The surface that the nanobody covered was mostly one face of a long helix near the C-terminus of the target, an archaeal LysR family transcriptional regulator. Basic side chains lay at one end of this face, acidic and small residues along the middle, and a tryptophan toward the far end.

The target sequence: MKLKPKFKLWLEMDGKPIIGEGKADLLMEIYETGSLSAAARNLNISYRHAHEMVSELNERCGMEIIATEVGGASGGGTRLTKKGRKLVESYLAMKDGLENWLESQTI

The starting nanobody: QVQLQESGGGLVQAGGSLRLSCAVSGIISNLYAAYWYRQAPGKQRELVAIIFSNGLALYADSAKGRFTISRDNTKNTVYLQMDNLKPEDTAVYYCNAFYMGKNYWGQGTQVTVSS

Structure prediction before any mutation:
């Protein structure tokens, strides 16, 4: 029998969920594209759903994880704040480390 | 751009010790995770140890009890203390970081353990 163990990871603050795979994927798409609408399209979710995820994330963290810029001729944009980059980095790094460690173990 | 530089490798007699260092540059803040890997001649690269920003350390089975990974956030440096070295620990040791979805590798440092 060839079973490969998997896990799901989410980070909590004061016992409340903050970020899991879905929100981490959204934050990375925002980081790469600079656009909430592009990020939503790339993830095959509605713009409204992506906006709700961003709003929830900012609210639960009690700080701005994602910021929107009001644009001129080129339109507005969306970016991770410094704290938003640290949050998604901590999630991705922990996930990567645990995945690599799990693969190194005899089970 | 993230850059990693290993040092501290060399020739050591079996039973001896070495301390490897990995200097990290090109980032504003501390890494959230850093790794040590090794590759012996004719073998695949294998994980040795992981350290997270909170100090949690995890080890591959081959390293448990003999190797200790640590970090100094004030110097942006990751260490691997290797004790009771054996000839089978002979390998090129690589520092690795995972940062914003990308892997970064150092050039490696040779560790040779003579019997």
């Amino acid at each position: 029998m060839k079973l490969k163990p998997k896990f799901k990871l989410w980070l909590e603050m004061d016992g409340k969920p903050i970020i899991g795979e879905g929100k981490a994927d959204l934050l990375m798409e925002i980081y790469e594209t600079g656009s909430l609408s592009a990020a939503a399209r790339n993830l095959n979710i509605s713009y409204r759903h992506a906006h709700e995820m961003v709003s929830e994330l900012n609210e639960r963290c009690g700080m701005e994880i994602i910021a929107t810029e009001v644009g001129g001729a080129s339109g507005g944009g969306t970016r991770l704040t410094k704290k938003g980059r640290k949050l998604v980095e901590s999630y991705l790094a922990m996930k990567d480390g645990l995945e690599n460690w799990l693969e190194s173990q005899t089970i | 751009q993230v850059q990693l530089q290993e040092s501290g490798g060399g020739l050591v007699q079996a039973g001896g010790s070495l301390r490897l260092s990995c200097a990290v540059s090109g980032i504003i803040s501390n890494l959230y995770a850093a790794y040590w890997y090794r590759q012996a001649p004719g073998k695949q690269r294998e994980l040795v140890a992981i350290i997270f920003s909170n100090g949690l350390a995890l080890y591959a089975d081959s390293a448990k009890g003999r190797f200790t990974i640590s970090r100094d956030n004030t110097k942006n440096t990751v260490y691997l203390q290797m004790d009771n070295l054996k000839p089978e620990d002979t390998a090129v040791y690589y520092c690795n970081a995972f940062y914003m979805g990308k892997n970064y590798w150092g050039q490696g440092t040779q560790v040779t353990v003579s019997s």

Numbering is sequential along each chain, not by an antibody scheme. All structures and effects on binding were computed from a model of the interface, and none was measured. Every change was made in the nanobody, on the best design so far, called the working design.

The first variant was Y32H/L58Y/Y99H. Y32 in CDR1 had lain against the target's K86, E89 and S90, L58 in CDR2 against W101, and Y99 in CDR3 against E89. Predicted affinity fell sharply. The model could not place the nanobody with confidence, so there were no contacts to explain the fall.

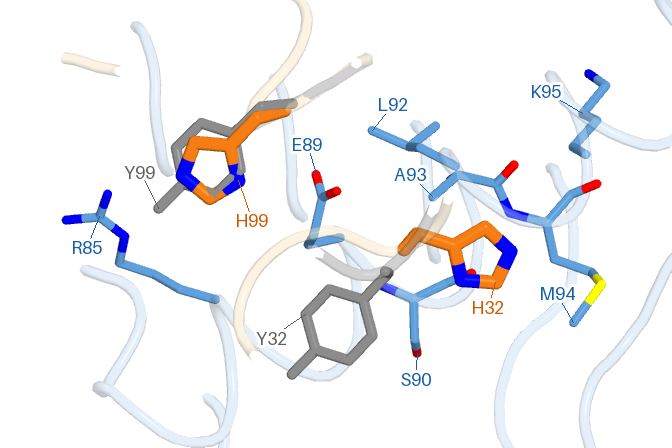
Y32H and Y99H overlaid on the earlier pose near the target's E89 and S90, with old side chains gray, new ones orange and target residues blue. In every panel, a dashed line is a polar contact in that particular model; some don't hold up in repeat predictions, and the text doesn't count them.

L58M/M100F/K102V again altered the leucine on W101, along with CDR3's M100, which had rested on the target's M28, Y31, V88 and E89, and K102, which had no lasting contact. Predicted affinity held level, and the starting design stayed. F100 kept the methionine's partners and added R85, while M58 also reached L98. Both sites seemed to tolerate another hydrophobic residue.

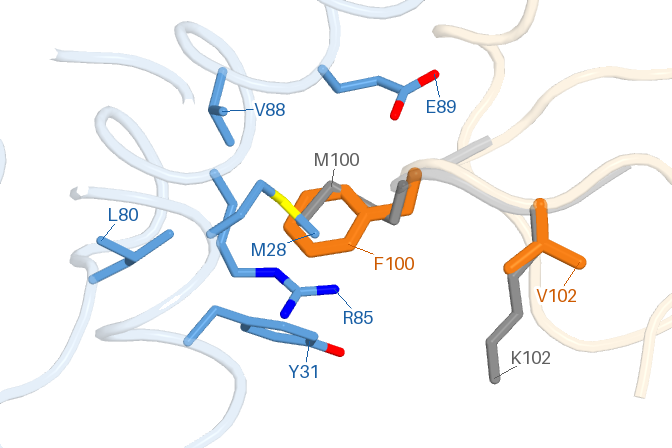
M100F and K102V, with the target's M28, Y31, R85, V88 and E89.

F98M replaced the CDR3 ring lying on the target's L92 and D96. The variant was expected to bind about as well and was not kept. Methionine touched the same residues, suggesting that nonpolar bulk sufficed here.

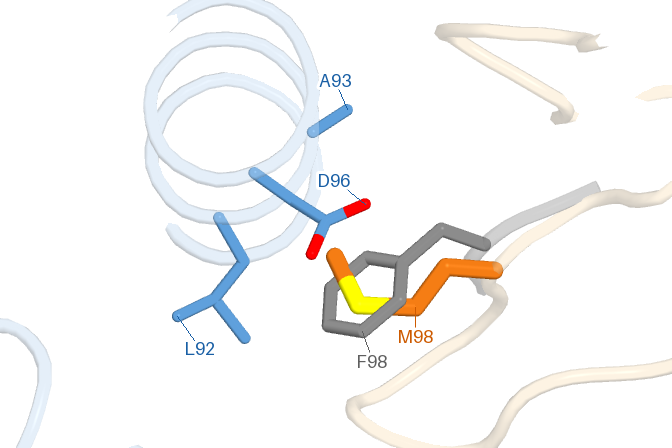
F98M beside the target's L92, A93 and D96.

F52Y added a hydroxyl to the CDR2 ring covering the target's M94 and G97. Predicted binding hardly moved, so F52 remained. The tyrosine reached A93 and hydrogen-bonded to the backbone of M94 and L98, but those bonds may only have repaid the cost of taking the hydroxyl out of water.

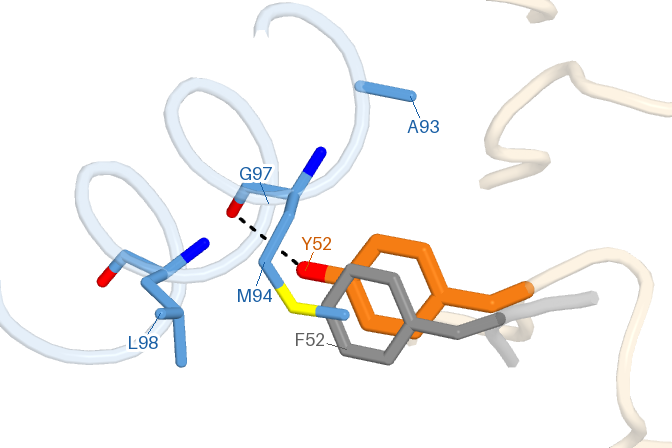
F52Y with the target's A93, M94, G97 and L98.

Y35N/I50T/L58F addressed the middle and far end of the helix. Y35 in CDR1 had covered the target's G97 and hydrogen-bonded to its backbone and to D96; I50 in CDR2 had touched G97 and W101, and L58 had touched W101. This variant was predicted to bind worse and was dropped. F58 met L98 and W101, but N35 only grazed D96, and T50 only grazed G97. Glycine leaves a hollow on a helix, which the smaller side chains probably failed to fill.

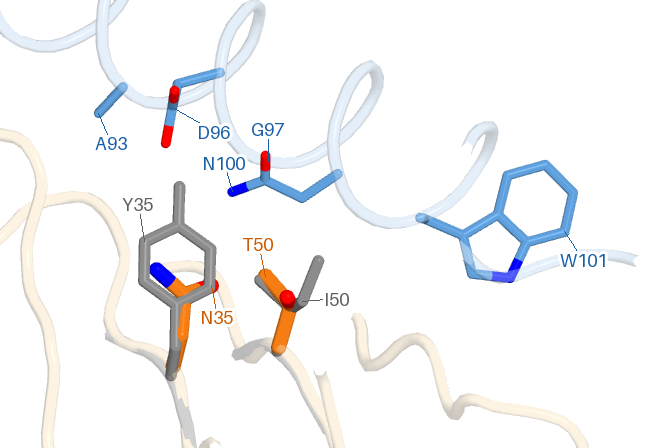
Y35N and I50T near the target's D96, G97 and W101.

S29D put a negative charge on a CDR1 residue that had just brushed the target's K86. Predicted affinity rose, and this became the working design. D29 formed a salt bridge with R85, the likely source of the gain, since a carboxylate complements this basic end of the helix.

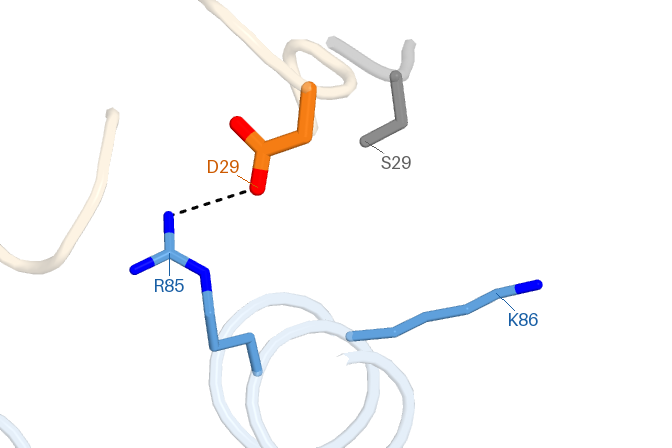
S29D with the target's R85 and K86.

Then came L31F/A33T/N103H. In CDR1, L31 had lacked a stable partner and A33 had sat on the target's A93; N103 in CDR3 had only skimmed D96. The result was expected to be a stronger binder, and all three changes were carried forward. F31 lay on K86 and E89, H103 hydrogen-bonded to D96, and T33 made only light contact with A93. The ring or the hydrogen bond could have helped, evidently enough to offset losing the D29 salt bridge and Y32's packing on E89 and S90.

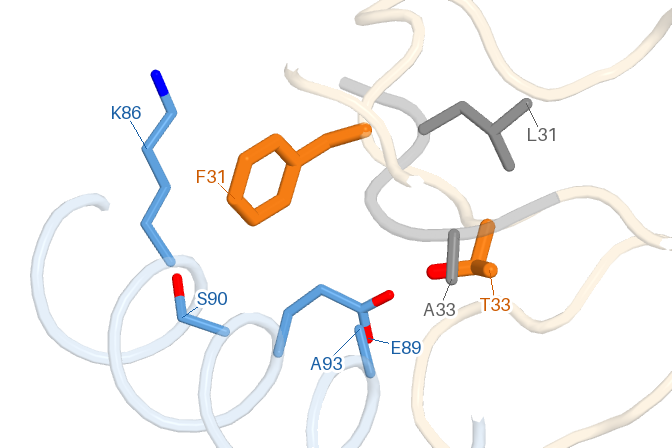
L31F and A33T beside the target's K86, E89, S90 and A93.

Y99L exchanged a tyrosine that by now made only glancing contact with the target's R85 and E89. There was no real difference in predicted affinity, and Y99 stayed. Leucine settled against E89, but a nonpolar group beside a charged residue probably offered little.

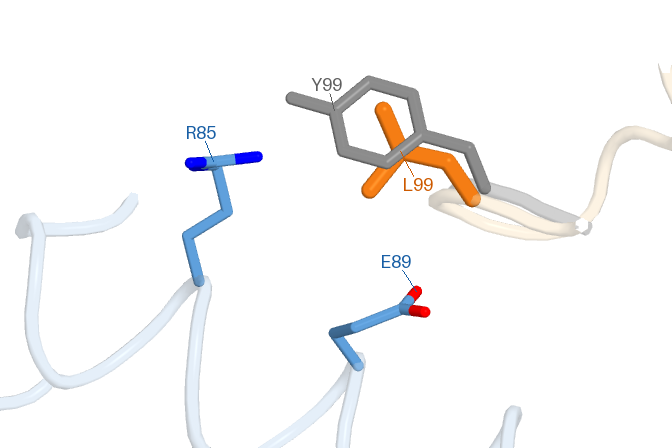
Y99L near the target's R85 and E89.

Y59F removed the hydroxyl from a CDR2 residue whose backbone hydrogen-bonded to the target's W101. The variant was predicted to bind much as before and was set aside. The bond survived, as one would expect of a main-chain contact.

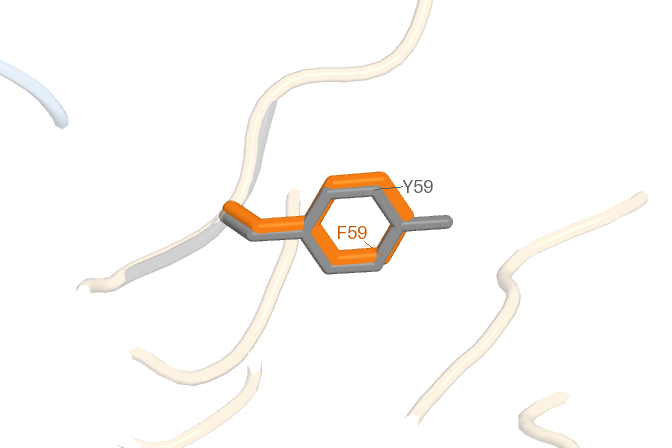
Y59F, with no target residue close enough to be drawn.

N30D added an acid beside D29, at a CDR1 position with no persistent target contact. The nanobody was predicted to bind better, and the change joined the working design. D30 itself only brushed the target's K82, but the D29 bridge to R85 returned and F31 spread onto K82 and R85. The extra charge probably drew the loop toward the basic patch.

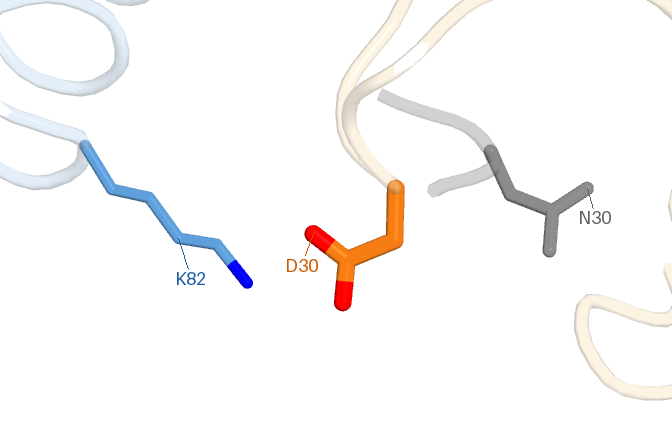
N30D and the target's K82.

In T33F/Y35N/L58I, the outgoing threonine had lightly touched the target's E89 and A93, the tyrosine had engaged D96, G97 and N100, and the leucine had rested on W101. A much weaker binder was predicted, and it was discarded. F33 reached A93 and D96, but N35 and I58 held nothing, and L47, F52 and Y59 lost contacts with S104, G97 and W101, respectively. Losing Y35 was again a suspect, though the bulky F33 may also have levered the nanobody away.

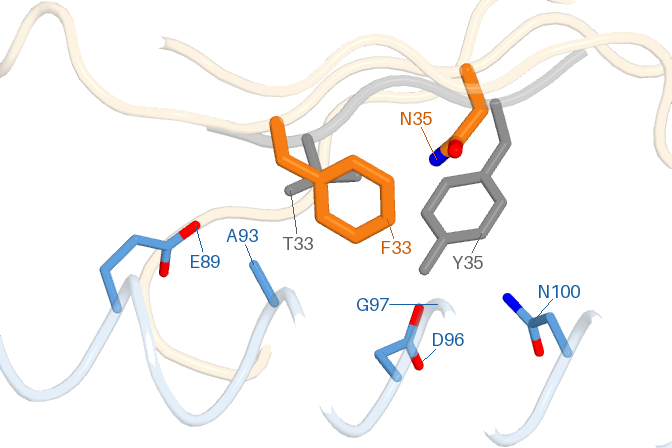
T33F and Y35N near the target's A93, D96, G97 and N100.

F31T/Y32L/L58I replaced the ring spanning the target's K82, R85, K86 and E89, its neighbour that grazed E89, and the leucine on W101. Predicted affinity fell, and the working design stood. I58 still met W101, but T31 and L32 lost touch with the target and the D29 bridge disappeared. Plausibly F31 had steadied the loop by lying on the aliphatic stems of those charged side chains.

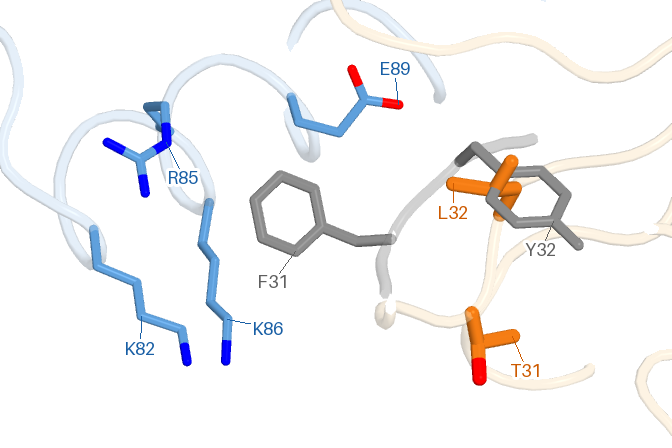
F31T and Y32L with the target's K82, R85, K86 and E89.

Y59W enlarged the residue whose backbone bonded to the target's W101. Predicted binding was essentially unchanged, so the tyrosine was retained. The bond persisted, as with phenylalanine, suggesting that the choice of ring mattered little.

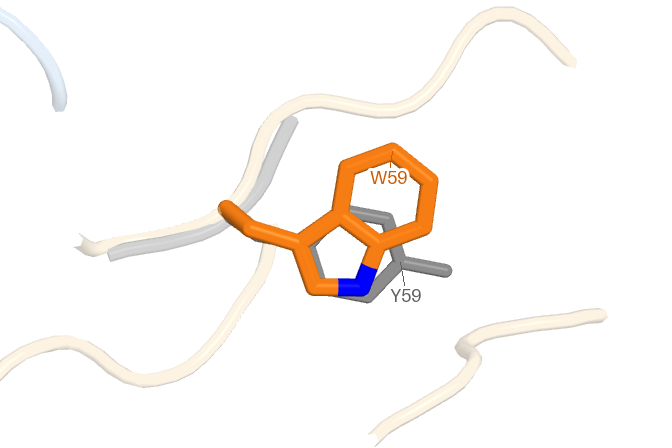
Y59W, with no target residue within drawing range.

D29S/D30N/S53A restored the original residues in place of the acids facing the target's R85 and K82, and altered a CDR2 serine with no regular contact. This variant was predicted to bind far worse and was rejected. S29 merely skimmed E89, N30 and A53 found no partner, and F31 slipped off K82 and R85. New contacts farther along the helix apparently could not replace the lost charge pairing.

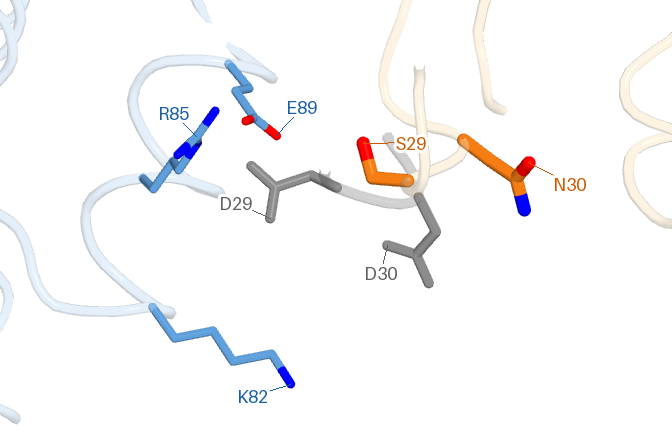
D29S and D30N near the target's K82, R85 and E89.

D29Q changed only the aspartate bridged to the target's R85. It was expected to be a weaker binder, so D29 stayed. The neutral glutamine made no lasting contact, and the nanobody's M100 lost R85 too. Together with S29D, this pointed to the charge as the useful feature.

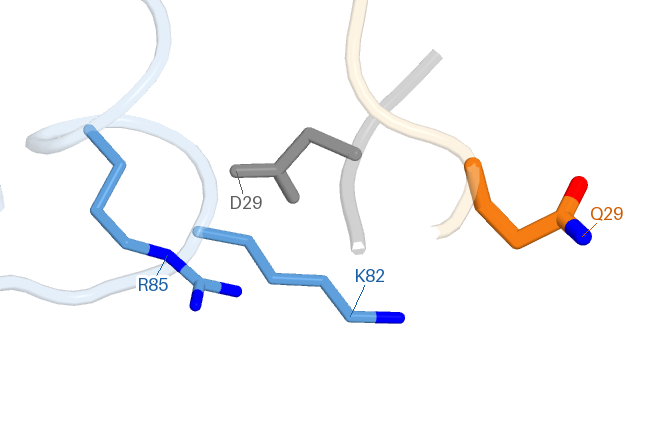
D29Q with the target's K82 and R85.

D29Y/D30N/F52I replaced both acids facing the target's R85 and K82, plus the ring on A93, M94 and G97. Predicted affinity dropped steeply, and the variant was not adopted. Y29 and N30 made no stable contact, I52 kept only M94 and G97, F31 left K82 and R85, and M100 lost its backbone bond to E89. Removing the acids was the likely common cause of this fall and that of D29S/D30N/S53A, though F52I may have contributed.

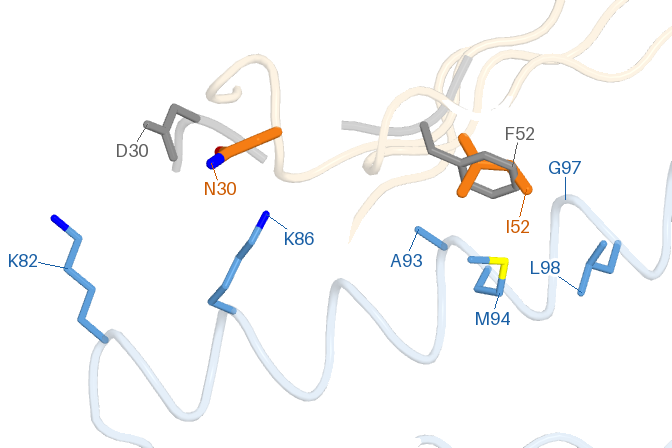
F52I and D30N with the target's K82, A93, M94 and G97.

The best design overall carried S29D/N30D/L31F/A33T/N103H and was predicted to bind far better than the start, with a confidently modelled interface.

Its sequence: QVQLQESGGGLVQAGGSLRLSCAVSGIIDDFYTAYWYRQAPGKQRELVAIIFSNGLALYADSAKGRFTISRDNTKNTVYLQMDNLKPEDTAVYYCNAFYMGKHYWGQGTQVTVSS

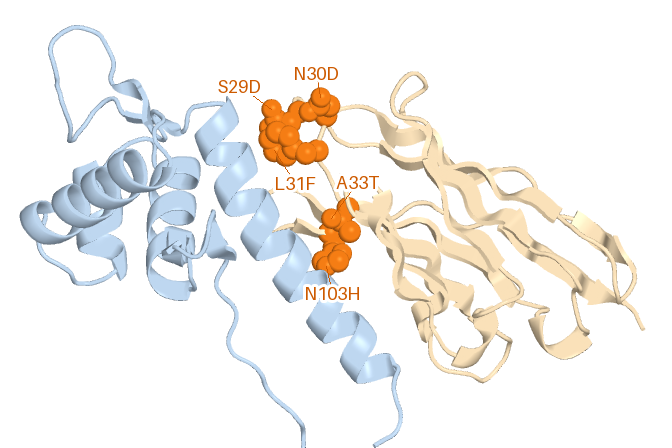
The final complex, target pale blue and nanobody pale orange, with side chains that differ from the start as orange spheres.

Against this target, the predictions favored acids at nanobody positions 29 and 30, facing the target's R85 and K82; each was supported by a single change. They also favored a ring at 31 across the basic patch, tyrosine at 35 over G97 and bonded to D96, and a hydrogen-bonding residue at 103 for D96, although these were tested only in combinations.

Hydrophobic side chains carried most of the rest: nanobody positions 50 and 58 on the target's W101, 52 on M94 and G97, 98 on L92, and 100 on M28, Y31 and V88. Conservative swaps at 52, 98 and 100, like those at 59 and 99, brought no predicted gain. The things to avoid, by these predictions, were neutralizing the CDR1 acids and, less certainly, putting small polar residues at 31, 35 or 50.